Scientist: The target is the RNA-binding protein KhpA, from candidate phyla bacteria: MRDLLAYLVHSLVDDPQRVQLDCVETLEVSIFYVRANRGDVGRILGKQGQTIEDIRRVMEAVAARLGREVIIDMVDQSKRRSGRRRSPASS

The starting nanobody, numbered sequentially along its chain, is: QVQLQESGGGLVQAGGSLRLSCTASGRTSSLAVMGWFRQAPGKDREFVAAINVRLGNTDNAGSVKGRFTISRDNAKNTVYLQMNSLKPEDTAVYYCAAGYLVHNLDEEDASYWGQGTQVTVSS

A model of the two together, with the target as the first chain:
């Protein structure tokens, strides 16, 4: 499952070498975190999230044949600095 | 396109409870997160709670932890905010929000917003 997800994601982005795939495995569920820069997050999501939903459907079909669930979450790499720059606007 | 509709706001005495609802309609299948923000008069809008609509894990602001509980009904595309032990400082307009990025439901990354529902807590 990891290699298929990597293939699909790398085909969509400008900078495949900066995409990180982290996986948390249990007996029944594989959880993938796809980390990318902000521009590439948008490419993976697609318009109104249509592209990531298509990726999920493919991955869910593969996982189901293996008797597993799969969950795929997108992470914007810049958000590790949460609260990054607060506007002081309502002063 | 996704539309969010809040309900359940109103006037309540301090110590009381309210339950807010937010129903998503439209192209909802790709949403990853739904949650709540609030804005008191003269203050910045602040995060209250969020739920991952696939995993079900939640996150609450420290100021409401232990008092507010977010939950979901995926069959109805609805999230709830159960607000207990309400205080006058909880008085605000409560906004439903939704987005595609689970890790980061913050104001800048929310893609969709409801119109807001007023919650007023009197002493």
């Amino acid at each position: 499952m990891r290699d298929l997800l990597a293939y699909l994601v790398h085909s969509l982005v400008d900078d495949p070498q900066r995409v990180q795939l982290d996986c948390v495995e249990t007996l029944e569920v594989s959880i993938f975190y796809v980390r990318a820069n902000r521009g590439d997050v948008g490419r993976i999501l697609g318009k109104q999230g249509q592209t990531i939903e298509d990726i999920r459907r493919v991955m869910e079909a593969v996982a189901a044949r293996l008797g597993r669930e799969v969950i795929i979450d997108m992470v914007d790499q810049s958000k590790r600095r949460s609260g990054r720059r607060r506007s002081p606007a309502s002063s | 396109q996704v539309q969010l509709q809040e309900s359940g706001g109103g006037l309540v005495q301090a110590g009381g409870s309210l339950r807010l609802s937010c129903t998503a309609s439209g192209r909802t299948s790709s949403l990853a997160v739904m949650g709540w923000f609030r804005q008191a008069p003269g203050k910045d809008r602040e995060f209250v709670a969020a739920i991952n609509v696939r995993l079900g894990n939640t996150d609450n602001a420290g100021s409401v932890k232990g008092r507010f509980t977010i939950s979901r009904d995926n069959a109805k595309n609805t999230v709830y905010l159960q607000m207990n032990s309400l205080k006058p400082e909880d008085t605000a307009v409560y906004y439903c929000a939704a987005g595609y990025l689970v890790h980061n439901l913050d104001e800048e990354d929310a893609s969709y917003w409801g119109q807001g529902t007023q919650v007023t807590v009197s002493s």

Colleague: All structures and binding effects here are computed, not measured.

Scientist: The first step changes the nanobody's Ser30 to Asn in CDR1 and Val102 to Lys in CDR3. Ser30 touches target Gly49 and hydrogen-bonds to the Gln48 backbone, while Val102 rests against target Asp73. What happens?

Colleague: Predicted binding is weaker, so the start remains the baseline. No reliable pose emerges to show which replacement is responsible.

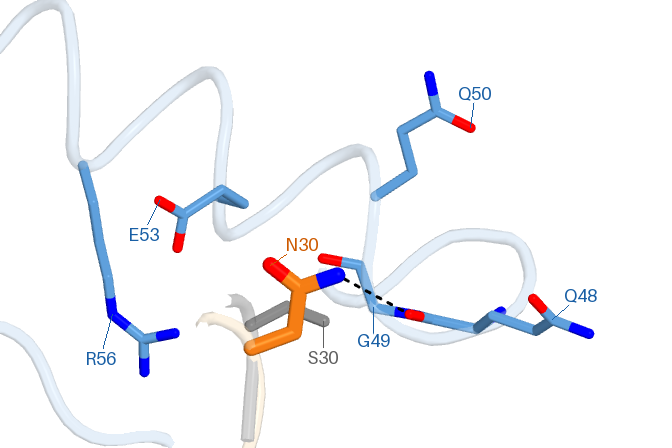
Ser30 to Asn near target Gln48 and Gly49, with the old side chain gray, the new one orange and target residues blue. The close-ups each come from a single predicted structure, whose polar contacts are dashed; the text goes by what most predictions agree on, which may be fewer bonds.

Scientist: What about Ser30 to Ala, with CDR3's Asn104 to Asp? Asn104 has no lasting target contact.

Colleague: That is superior by the score and becomes the baseline. Ala30 still touches target Gly49, and Asp104 forms a salt bridge with target Lys79. The pose shifts, costing Tyr100 its hydrogen bond to target Gln48 and Asp109 its bridge to target Arg38. The new charge pair may outweigh those losses, though neither replacement is tested alone.

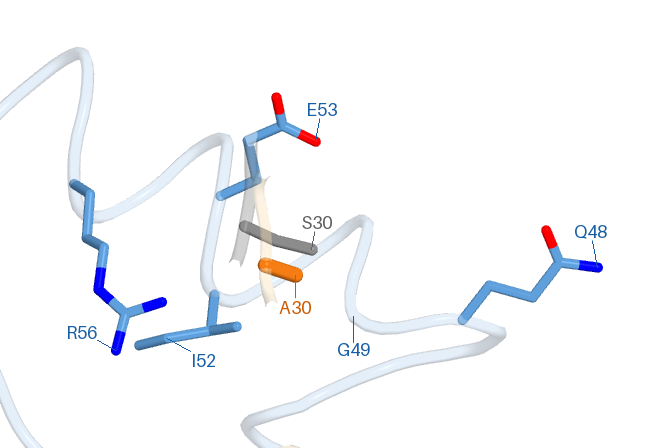
Ser30 to Ala near target Gln48 and Gly49.

Scientist: Next come Ala30 to Tyr, beside target Gly49, and Glu107 to Asp, where the glutamate grazes target Arg80.

Colleague: Predicted affinity is much lower. A large ring might crowd the target loop, but without a dependable pose that is a guess.

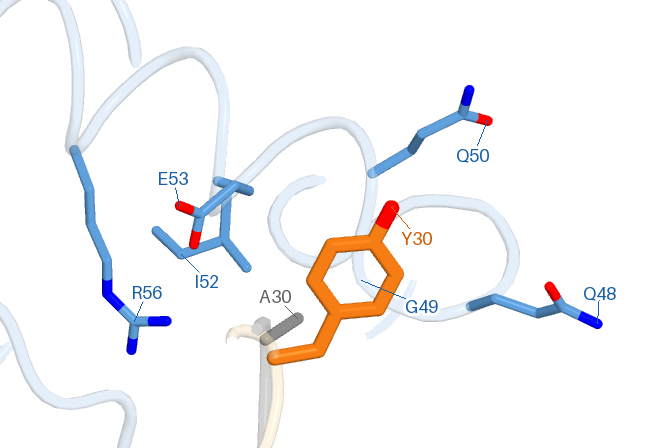
Ala30 to Tyr near target Gln48, Gly49 and Glu53.

Scientist: And Leu55 to Ile in CDR2, with Asp109 to Glu in CDR3? The leucine lies against target Ile31 and Ile71, and the aspartate pairs with target Lys79.

Colleague: The design is inferior by the score. Both new residues keep those partners, while the nanobody's His103 loses touch with target Arg81. Side-chain shape may matter even when hydrophobicity and charge are preserved.

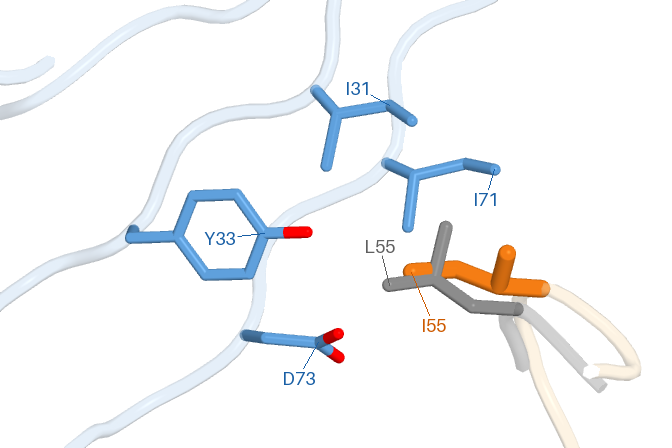
Leu55 to Ile near target Ile31 and Ile71.

Scientist: Suppose we take Ala30 to Gly, removing the methyl against target Gly49, and Asp106 to Glu, which lengthens a residue brushing target Arg81.

Colleague: Binding is predicted to be weaker. Glycine could loosen CDR1, but the pose is too uncertain to tell.

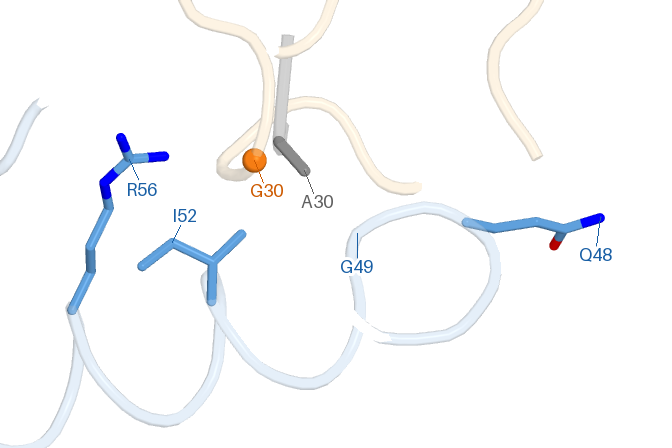
Ala30 to Gly near target Gln48 and Gly49.

Scientist: How about Ala30 to Pro, with Arg54 to Ile in CDR2? Ala30 meets target Gly49, and Arg54 leans on target Ile71 and the like-charged Arg56.

Colleague: Predicted affinity falls, and again no trustworthy pose appears. Removing a possible repulsion is not enough in this pairing, perhaps because proline constrains the loop or the arginine's packing is useful.

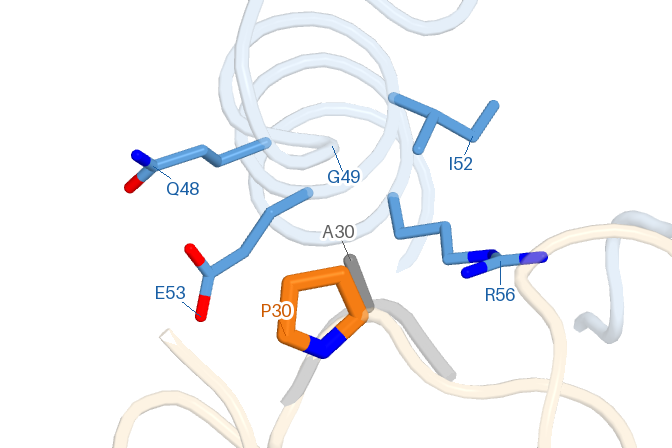
Ala30 to Pro near target Gly49 and Arg56.

Scientist: Then Ala30 to His and Val102 to Gly, at the contacts with target Gly49 and Asp73 respectively?

Colleague: By the score, it is inferior. In a shifted pose, His30 touches target Gly49 and Glu53 and hydrogen-bonds to the Gln48 backbone, while Gly102 bonds through its backbone to target Asp73. Other contacts form, but the nanobody's Arg27 leaves target Gln50. The gains may not repay the lost packing, including the valine's.

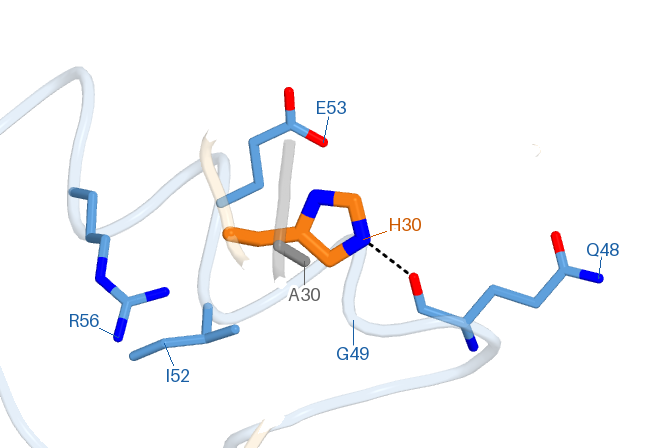
Ala30 to His near target Gln48, Gly49 and Glu53.

Scientist: Now Val33 to Ser in CDR1 and Leu105 to Phe in CDR3. Neither old residue consistently contacts the target.

Colleague: Predicted binding is much stronger, making this the baseline. Ser33 has no regular contact either, and Phe105 only skims target Lys79, so direct contacts explain little. The pose moves, however: Arg54 gains a salt bridge with target Asp73, and Tyr100 touches target Gly49 and regains its bond to the Gln48 backbone. One or both replacements may help seat the loops.

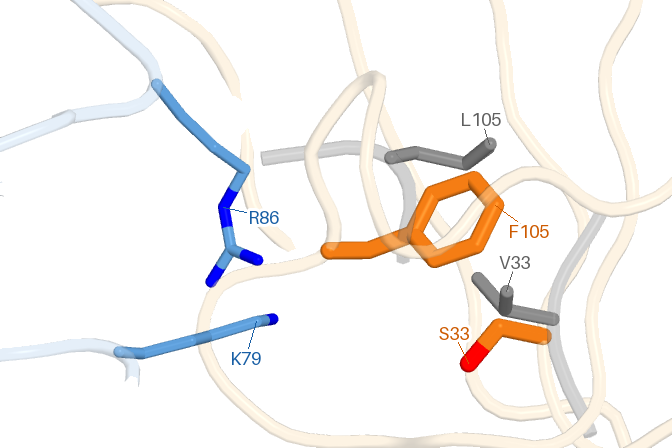
Leu105 to Phe and Val33 to Ser, with target Lys79 and Arg86.

Scientist: What of Arg27 to Lys in CDR1, with Asp109 to Asn? Arg27 touches target Gln50 and pairs with Glu53. Asp109 now bridges target Arg38 and Lys79, close to the like-charged Asp76.

Colleague: The result is far inferior by the score. The pose shifts, Lys27 has just a hydrogen bond to target Gln50, and Asn109 hardly reaches its former partners. The nanobody's Asp104 also loses its backbone bond to target Lys79. The missing salt bridges probably cost more than easing the repulsion saves.

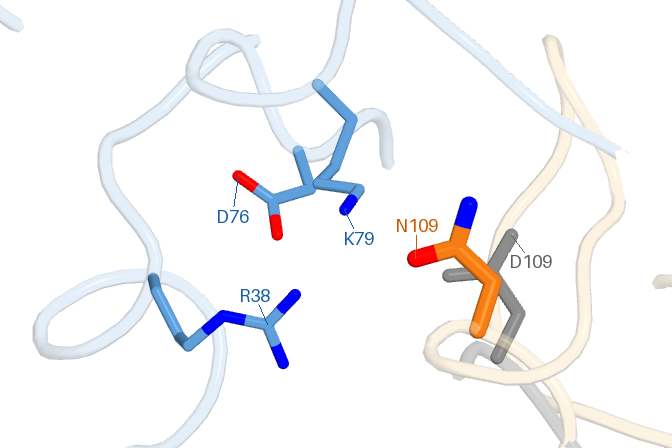
Asp109 to Asn near target Arg38, Asp76 and Lys79.

Scientist: From those same contacts, what do Arg27 to Ser and Asp109 to Glu give?

Colleague: Far lower predicted affinity. As the pose moves, Ser27 loses hold of the target, and Glu109 stays near target Asp76 and Lys79 without forming a salt bridge. The nanobody's Glu108 picks up target Lys79, but its Ser29 and Asp104 lose hydrogen bonds. Both loops appear less well anchored.

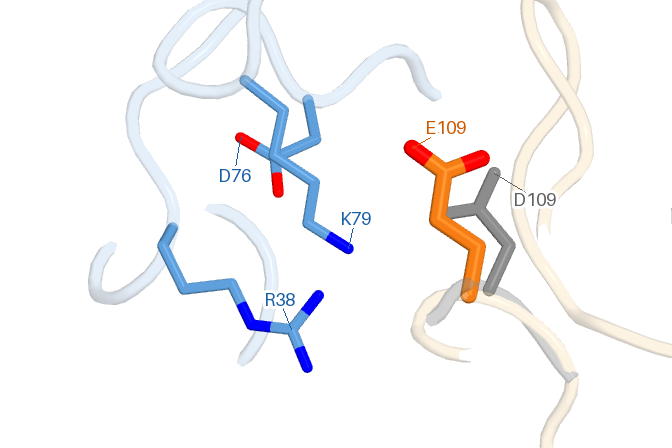
Asp109 to Glu near target Arg38, Asp76 and Lys79.

Scientist: Take Asp109 to Glu, at that same basic pair, with CDR1's Ser29 to Asn. The serine hydrogen-bonds to target Glu53.

Colleague: Here predicted binding is much weaker. Glu109 keeps both salt bridges, but Asn29 merely touches target Glu53, and Asp104 loses its backbone bond to target Lys79. Every design with Glu109 falls behind, which suggests the shorter acid fits better, though a second replacement always accompanies it.

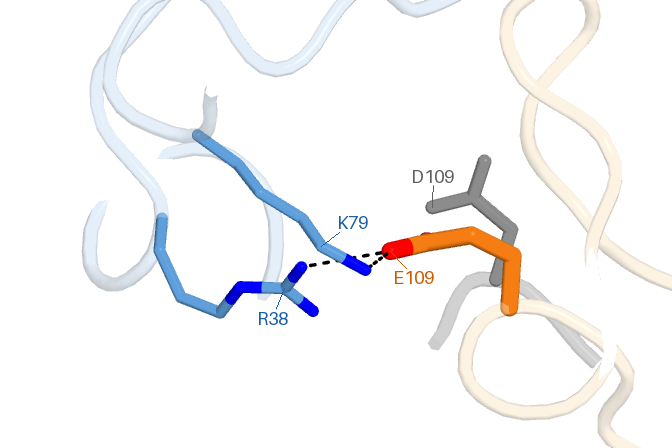
Asp109 to Glu near target Arg38 and Lys79.

Scientist: In CDR3, consider Tyr100 to His and Val102 to Tyr. Tyr100 covers target Leu45, Gln48 and Gly49, bonding to the Gln48 backbone. Val102 sits against target Tyr33 and Asp73, with a backbone-to-backbone hydrogen bond to Met74.

Colleague: Predicted affinity drops sharply. His100 keeps target Leu45 and Gly49 but loses Gln48. Tyr102 has a backbone bond to target Asp73 in place of the valine's contacts, and Arg54 loses its bridge to that aspartate as the pose shifts. Valine favors an extended backbone, so it probably suits pairing with the target's strand.

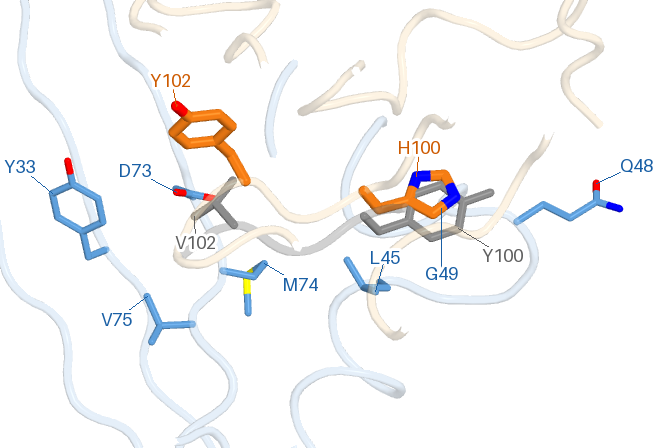
Tyr100 to His and Val102 to Tyr near target Leu45, Gln48, Asp73 and Met74.

Scientist: And Arg27 to His with Ala30 to Met? Arg27 engages target Gln50 and Glu53, while Ala30 touches target Gly49 and bonds through its backbone to Arg56.

Colleague: That pair is inferior by the score. His27 makes no sustained contact, Met30 lies against target Gly49 and Glu53 without the backbone bond, and Ser29 loses its bond to target Glu53. Added packing seems a poor trade for these polar contacts.

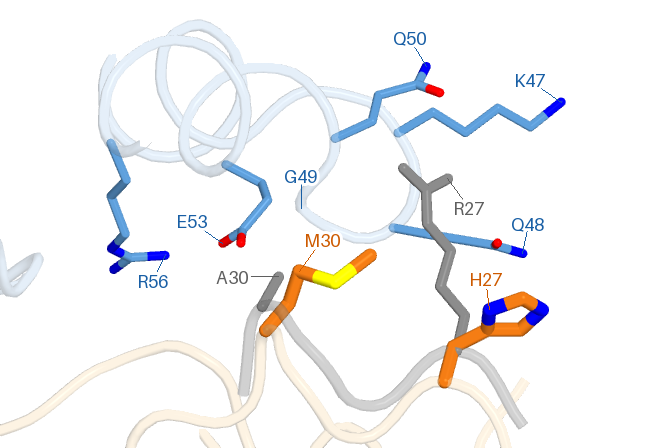
Ala30 to Met and Arg27 to His near target Gly49, Gln50, Glu53 and Arg56.

Scientist: What if Arg27 to Tyr, at target Gln50 and Glu53, accompanies Leu55 to Lys, at target Ile31 and Ile71?

Colleague: Predicted binding weakens. Tyr27 keeps only target Gln50. Lys55 retains both target isoleucines and hydrogen-bonds to target Tyr33, while target Glu53 gains a bridge to Arg54 but loses Ser29. Placing a charge on that hydrophobic patch may be costly.

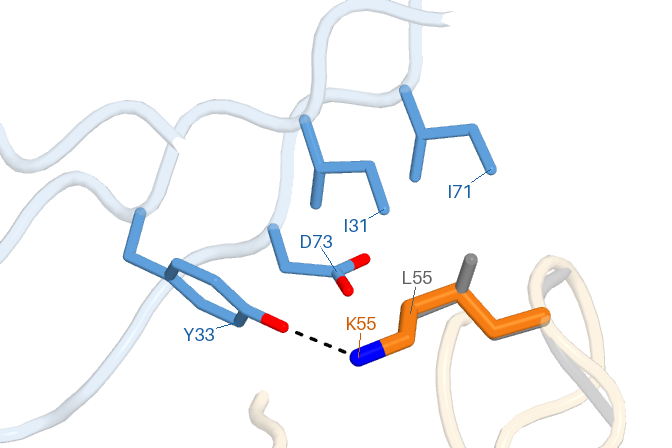
Leu55 to Lys near target Ile31, Tyr33 and Ile71.

Scientist: How do Ser29 to Met and Asp106 to Glu fare? Ser29 bonds to target Glu53, and Asp106 lightly touches target Lys79 and Arg84.

Colleague: They are markedly inferior by the score. Met29 touches target Glu53 but cannot replace the hydroxyl's bond, and Glu106 only grazes target Arg80 and Arg85. The nanobody also loses its Arg54 bridge, its Val102 contact with target Tyr33 and its Asp104 backbone bond, so the disturbance seems to spread.

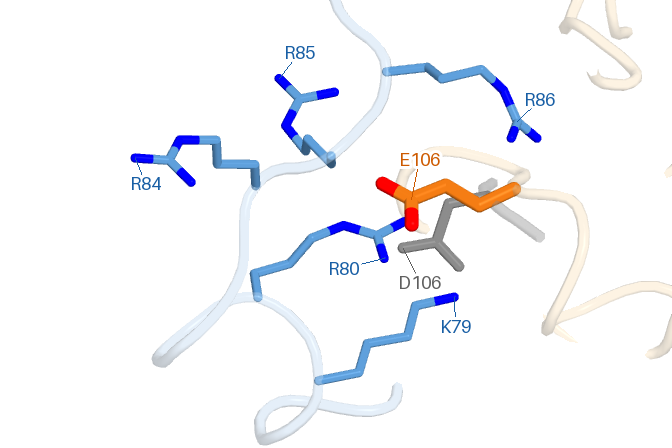
Asp106 to Glu near target Lys79, Arg80, Arg84 and Arg85.

Scientist: And Asn57 to Ile in CDR2, with Ser111 to Ala in CDR3? Neither has a persistent target contact.

Colleague: Predicted affinity is higher, and both are carried forward. Ile57 just reaches target Tyr33, while Ala111 stays out of contact. Asp104 gains a backbone bond to target Arg84, and Arg27 loses its bridge to target Glu53. These small changes do not clearly explain the gain.

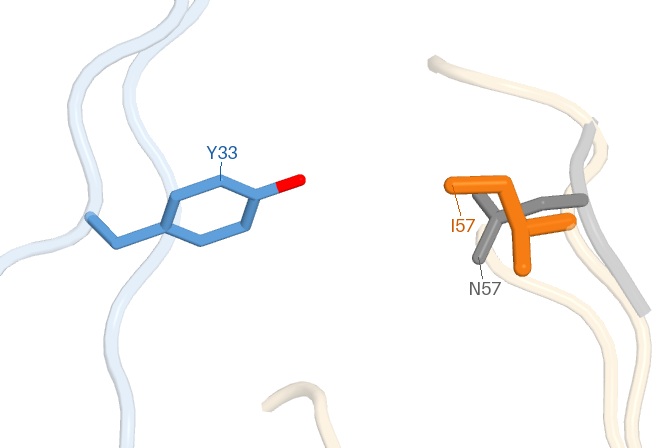
Asn57 to Ile near target Tyr33.

Scientist: Which design is best overall?

Colleague: That last one, carrying Ala30, Ser33, Ile57, Asp104, Phe105 and Ala111. It is far superior to the start by the score, with a confidently predicted interface: QVQLQESGGGLVQAGGSLRLSCTASGRTSALASMGWFRQAPGKDREFVAAINVRLGITDNAGSVKGRFTISRDNAKNTVYLQMNSLKPEDTAVYYCAAGYLVHDFDEEDAAYWGQGTQVTVSS

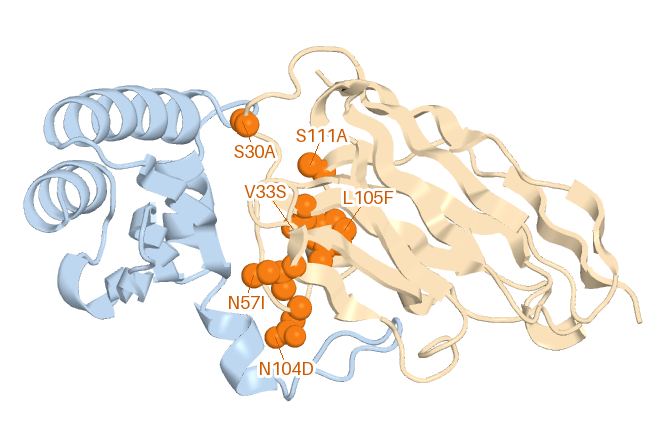
The final complex, with the target pale blue, the nanobody pale orange and side chains that differ from the start as orange spheres.

Scientist: So what does this target want from a binder?

Colleague: The predictions favor hydrophobic packing flanked by polar anchors. The nanobody's Tyr100 covers target Leu45 and the Gln48–Gly49 loop, Leu101 meets target Val41 and Met74, and compact Val102 pairs with the Met74 backbone. His103 rests on target Tyr33 and Val75, Leu55 fits target Ile31 and Ile71, and Asn52 and Arg54 hold target Asp73.

Acidic side chains at nanobody positions 104, 106, 108 and 109 complement target Arg38, Lys79 and Arg84, with aspartate preferred at 106 and 109. In CDR1, the predictions favor Arg27, Ser29 and a small Ala30, and they also favor keeping the Ser33–Phe105 and Ile57–Ala111 pairs, which barely contact the target.

They argue against bulk, glycine or proline at 30, replacing Tyr100 or Val102, putting a charge at 55, and lengthening or neutralizing Asp109. Because every step pairs replacements, each single-position preference remains an inference.